Engineer: How can a helical minibinder cover a surface where exposed hydrophobic side chains lie among charges of both signs? That is the problem at this site on a bacterial pentapeptide repeat-containing protein.

Target: MSLIDASSLTLMLAAHDDWMKSQGARGQLLTMTGCAVAGGDFRRAILDSVDFSKTDLKDCDFSEARLNTCRFTDARLNGCTLTGAELVDAMFNRSRVTGCVIGAANLRGSFWLKAELTGLDLSQALMDGAQFDGCTFNDIVWPATLPGMLRLHDCRGDLP

Starting binder: MSEAEREHALFRRLIRILEKYARRFLRGPDRDAAQRLIDEAGEVAAEFERLSPAEREEAAEEMRARRDEIFDFLDRQ

Folding the sequences together gives this model.
């Protein structure tokens, strides 16, 4: 597990921006696989399709970040802030998401195969088309009215 | 909409996600492998559309198996 400090993260994010703006000619596509980040600042970052698989993210701020189609497979998100984040079609398979501030995060179409979700307020989350299959829920606040395309299958624990 | 139909719609969405990912990020053999998964999953999705409601419940297991293969492929990228 590679620990990434704040200055390294800043440089990696800048290199990713260059990669996106140059269509791969400059910079470097960000990969976080197997990394650990504590207190990372990802606010407003443009990170669509980035691989966060097997990443340990503690107290990171993803407020208003674009994370569409990102992979958080086997990742741990602990105490992170996702307020206003765009996570359309993001993959949280086998993830552990604990004590995060979700707010009105856009989780439309997200995939949650065998994930563990603990201590989350999902009441404001946008979850149309999200799939929860084989998940465990602990201490969850659910929206009063669930979206019509939300799928819950083989889940256990604190169900709506 | 039935649970099987909901699952089918979401499965087709995953196929489109893989298709877009492969075109943007994959080249050579990796792109070819993705295309094979796309084609195989597409056949399963198309077959589902031709099934009766009773047959669709059993077909959902095949879609889940192909879904898992797509996720396994993406996890290796």
């Amino acid at each position: 597990m590679s620990l990434i400090d704040a200055s390294s993260l800043t440089l990696m994010l800048a290199a990713h921006d260059d990669w996106m703006k140059s269509q791969g000619a400059r910079g470097q596509l960000l990969t976080m696989t197997g990394c650990a980040v504590a207190g990372g600042d990802f606010r407003r970052a443009i990170l669509d399709s980035v691989d966060f698989s097997k990443t340990d993210l503690k107290d990171c701020d993803f407020s208003e970040a674009r994370l569409n189609t990102c992979r958080f497979t086997d990742a741990r998100l602990n105490g992170c802030t996702l307020t206003g984040a765009e996570l359309v079609d993001a993959m949280f398979n086998r993830s552990r998401v604990t004590g995060c501030v979700i707010g009105a995060a856009n989780l439309r179409g997200s995939f949650w195969l065998k994930a563990e979700l603990t201590g989350l307020d999902l009441s404001q989350a946008l979850m149309d088309g999200a799939q929860f299959d084989g998940c465990t829920f602990n201490d969850i606040v659910w929206p009063a009215t669930l979206p019509g395309m939300l799928r819950l299958h083989d889940c256990r624990g604190d169900l709506p | 909409m039935s649970e099987a139909e909901r699952e089918h719609a979401l499965f087709r969405r995953l196929i489109r996600i893989l298709e877009k990912y492969a075109r943007r990020f994959l080249r050579g053999p990796d792109r070819d492998a993705a295309q094979r998964l796309i084609d195989e999953a597409g056949e399963v999705a198309a077959e589902f559309e031709r099934l009766s409601p009773a047959e669709r419940e059993e077909a959902a297991e095949e879609m889940r198996a192909r879904r898992d293969e797509i996720f396994d492929f993406l996890d290796r990228q």

Analyst: It has to shield the nonpolar groups while giving the charges partners. Every structure and outcome here is a model's prediction, with no experimental measurement behind it. Initially, binder helices 1 and 3 flank the target's M91 and F111, with salt bridges to its D89, R94, D133 and R151.

Engineer: What does R67->Y do in helix 3?

Analyst: It is predicted to destabilize the complex greatly. Arginine pairs with the target's D133 and lies against L113, while tyrosine finds no lasting partner. The salt bridge seems to outweigh any repulsion from the target's nearby R151.

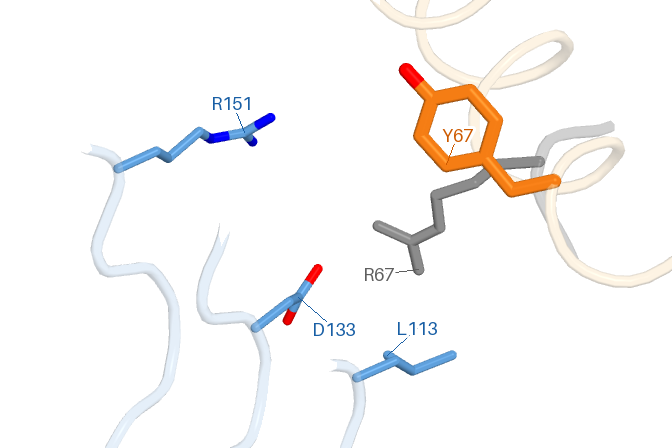
R67->Y beside target L113, D133 and R151, with the old side chain gray, the new orange and target residues blue. The close-ups each come from a single predicted structure, whose polar contacts are dashed; some don't hold up in repeat predictions, and the text doesn't count them.

Engineer: And A9->V/R24->F/L74->F/Q77->R?

Analyst: Computed binding goes down. V9 meets the target's M149 more fully, but F24 finds no partner and R77 only grazes the surface. F74 keeps touching target M91 but loses the backbone hydrogen bond to target R71. No single change can be blamed.

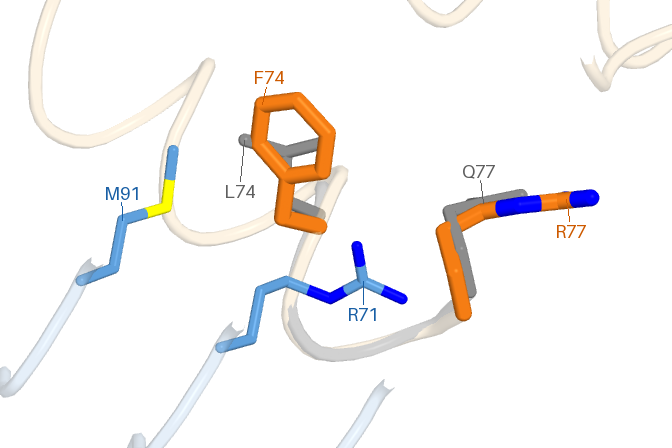
L74->F and Q77->R near target R71 and M91.

Engineer: What about R6->H/R24->Q/F71->H/D75->G?

Analyst: The set is strongly disfavored by the calculation, and no reliable placement emerges. It removes the binder's F71, which covers target M91, F111 and L113, and its D75, which pairs with target R94. Either loss could matter.

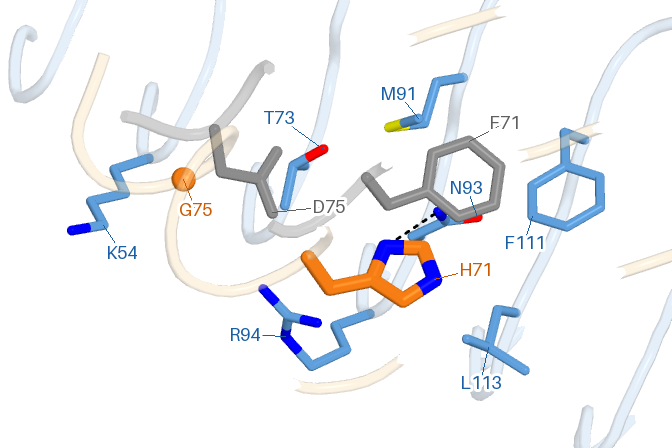
F71->H and D75->G with target M91, R94, F111 and L113.

Engineer: How does I17->Y/F71->I/D75->F/Q77->H fare?

Analyst: It is far inferior by the score. The binder shifts, and although Y17 and H77 make new hydrogen bonds, I71 keeps only target L113 from the ring's broad patch. F75 cannot form the salt bridge to target R94.

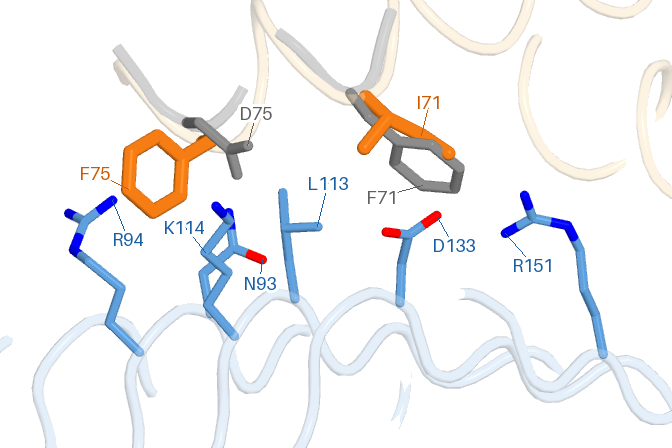
D75->F and F71->I near target R94 and L113, with the old binder laid onto the new pose.

Engineer: What happens with E3->D in helix 1?

Analyst: It is predicted to be advantageous and enters the working design. Both acids form a salt bridge with the target's R151, so the contacts don't explain the gain. Perhaps the shorter chain gives up less freedom on pairing.

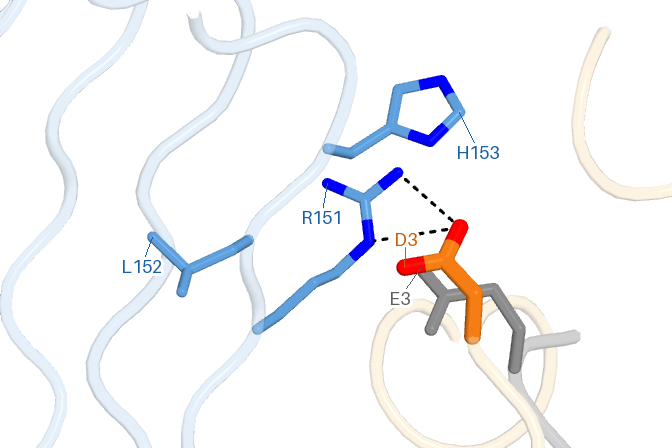
E3->D beside target R151 and H153.

Engineer: Next, L14->Q/F25->L in the same helix?

Analyst: Computed binding drops sharply. Q14 gains a hydrogen bond to target Q131 but puts a polar amide against F111, probably a poor substitute for leucine. Position 25 leaves target W19 and S49 for R71, and the binder's D3 loses its salt bridge.

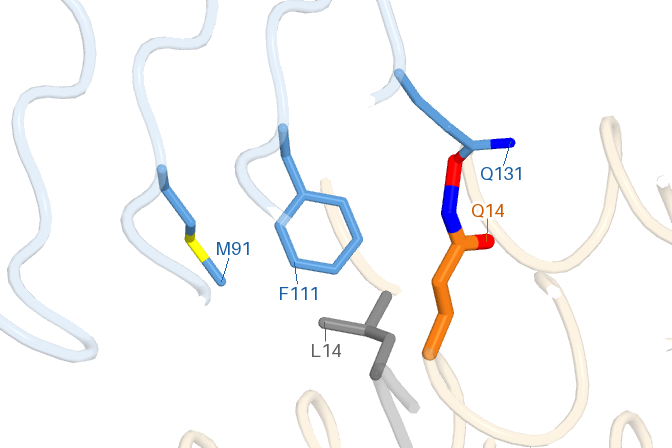
L14->Q with target M91, F111 and Q131.

Engineer: And D3->V/E5->A/L10->R/A46->R?

Analyst: This is predicted to be very damaging, leaving the binding position uncertain. Binder positions 5 and 46 had no regular contacts. The likelier causes are removing an acid from the target's R151 and putting a positive charge beside it at position 10.

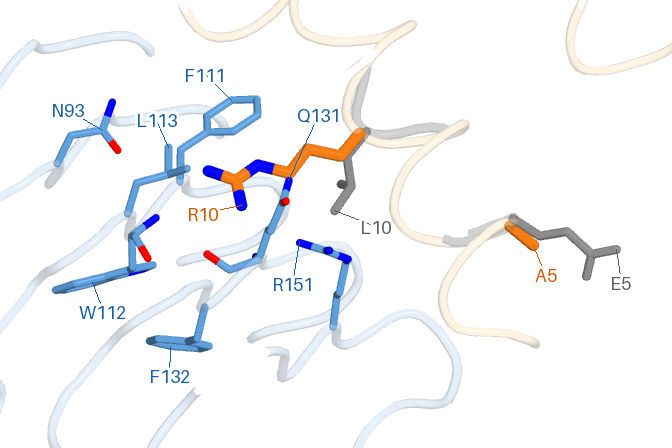
L10->R and E5->A, overlaid on the earlier design's pose, with target F111, Q131 and R151.

Engineer: What does F25->A do alone?

Analyst: It is heavily disfavored by the calculation. The ring, late in helix 1, rests against the target's W19 and S49, and alanine reaches neither. A large side chain seems to help seat this end.

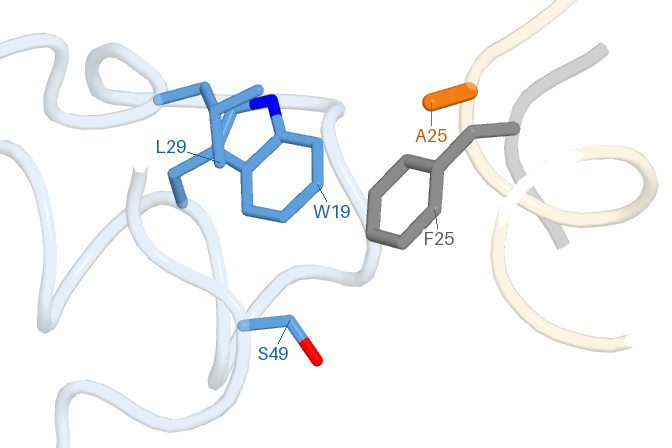
F25->A near target W19, L29 and S49.

Engineer: How about L10->H?

Analyst: It is predicted to destabilize the complex considerably. Leucine fits against target G129, Q131 and R151. Histidine adds hydrogen bonds, but the binder moves and its D3 loses the salt bridge. The polar ring may not fit the original arrangement.

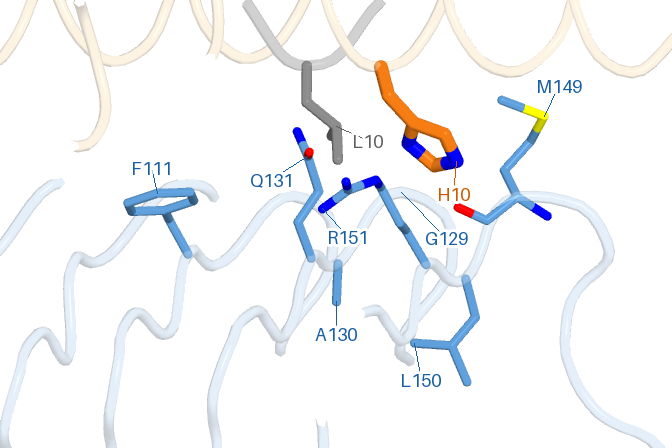
L10->H among target G129, Q131, M149 and R151.

Engineer: This round is R6->I/A9->P. What is the result?

Analyst: The pair is superior by the score, and both changes carry forward. I6 gives up hydrogen bonds to the target backbone but still lies against M149 and R151, while P9, like alanine, only brushes M149. Removing a positive charge near R151 may help, though neither change is isolated.

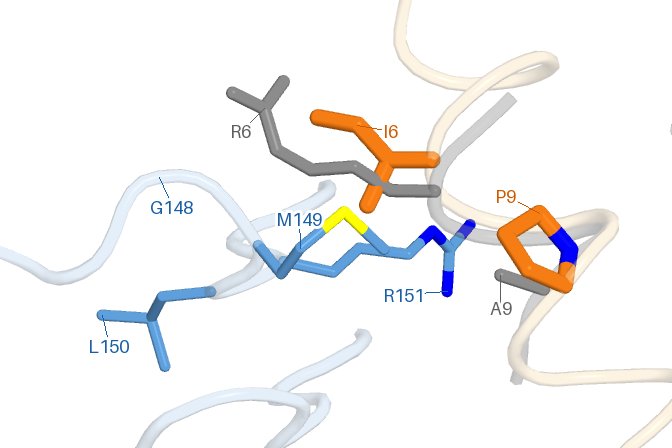
R6->I and A9->P beside target G148, M149, L150 and R151.

Engineer: Then I6->Y/R64->W?

Analyst: Computed binding falls steeply. Y6 adds hydrogen bonds to the backbone of target M149, L150 and R151. In helix 3, W64 removes a like charge near R151 but finds no partner. These contacts don't account for so large a loss.

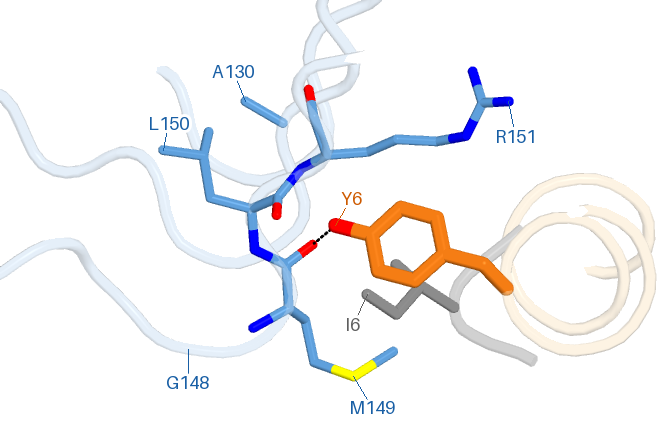
I6->Y with target M149, L150 and R151.

Engineer: What of E7->D in helix 1?

Analyst: It is inferior by the score. Aspartate keeps the salt bridge to the target's R151 but no longer lies along its side chain. That suggests close contact matters here beyond charge.

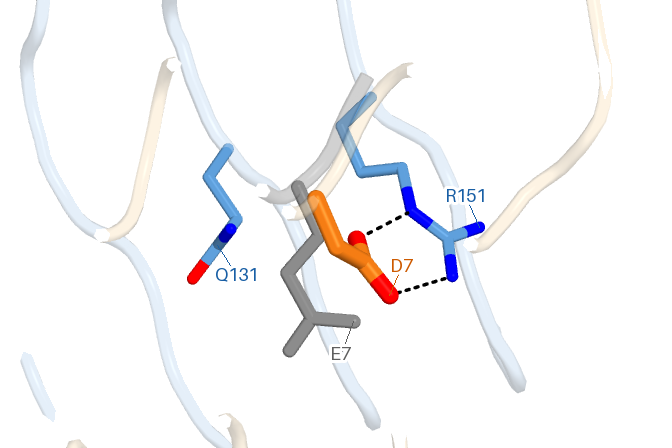
E7->D beside target Q131 and R151.

Engineer: And E5->D/E7->F/L10->A/I17->L?

Analyst: The set is predicted to stabilize the complex and becomes the working design. F7 trades a salt bridge for a ring against target R151, possibly a cation–π interaction. A10 retains only target Q131, L17 keeps D89 and F111, and D5 skims M149. The binder's R13 gains hydrogen bonds to the backbone of target G109 and G129, perhaps because alanine leaves room. The four changes share the credit.

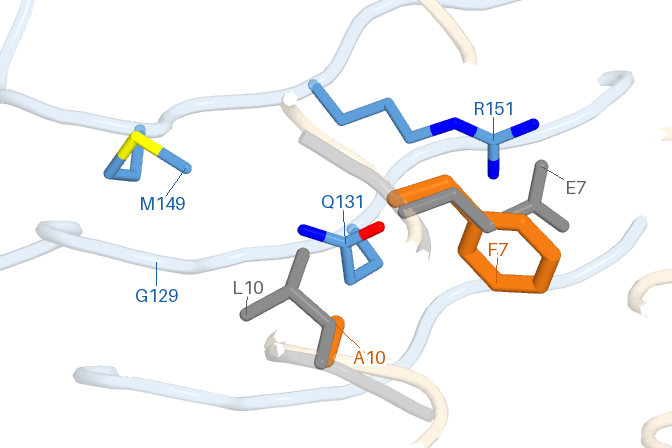
L10->A and E7->F near target G129, Q131, M149 and R151.

Engineer: What about R67->F/D75->L in helix 3?

Analyst: The calculation strongly disfavors them and yields no dependable arrangement. Both swap a charge for a hydrophobe, removing the salt bridges to target D133 and R94, which plausibly hold this helix in place.

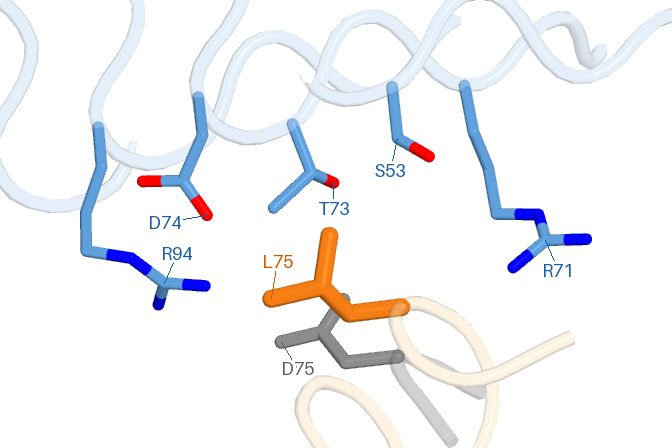
D75->L, overlaid on the earlier design's pose, near target R71, T73 and R94.

Engineer: How does M1->Q/R13->D/R67->Y/L74->Q come out?

Analyst: It is predicted to be severely damaging, with no trustworthy docking. D13 would face the target's D89 with a like charge, and nonpolar contacts with target M149 and M91 are put at risk. R67->Y was already costly alone, so the others' share is unclear.

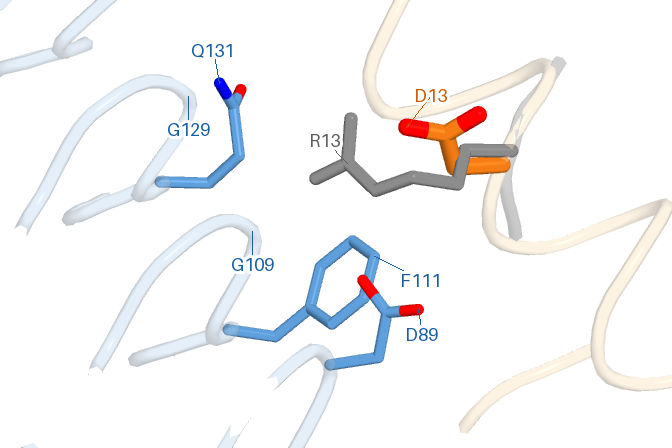
R13->D, overlaid on the earlier design's pose, with target D89, G109 and G129.

Engineer: And M1->V/F7->K?

Analyst: Computed binding goes far down. At the binder's tip, valine loses methionine's contact with target M149. K7 still touches target R151, but brings a positive charge that probably repels it.

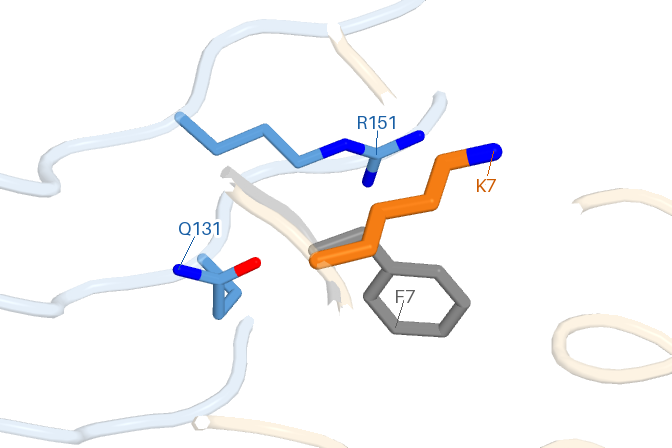
F7->K beside target Q131 and R151.

Engineer: Which design is best overall?

Analyst: The one carrying E3->D/E5->D/R6->I/E7->F/A9->P/L10->A/I17->L. It is far superior to the start by the score, and its interface is predicted with confidence.

Final binder: MSDADIFHPAFRRLIRLLEKYARRFLRGPDRDAAQRLIDEAGEVAAEFERLSPAEREEAAEEMRARRDEIFDFLDRQ

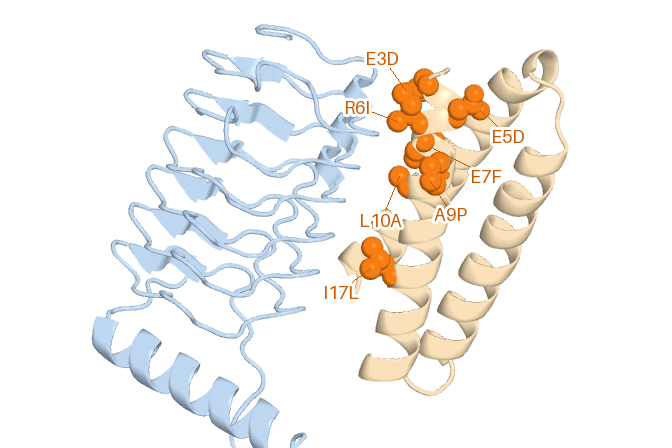
The whole final complex, with the target pale blue, the binder pale orange and side chains that differ from the start as orange spheres.

Engineer: So what does this target want from a binder?

Analyst: The predictions favor a nonpolar center, with binder L14, L17, F71 and L74 covering target M91, F111 and L113, and a large ring at position 25. Around it, they favor binder R13, R67 and D75 opposite target D89, D133 and R94. Near the target's M149 and R151, they favor aspartate at 3, isoleucine at 6, phenylalanine at 7 and a small nonpolar residue at 10. Only positions 3, 25 and 67 among these preferences rest firmly on single changes.

They disfavor adding positive charge near R151, histidine at 10, and replacing the salt-bridging residues with hydrophobes. Extra hydrogen bonds are no guarantee, since several variants gain them while computed binding falls.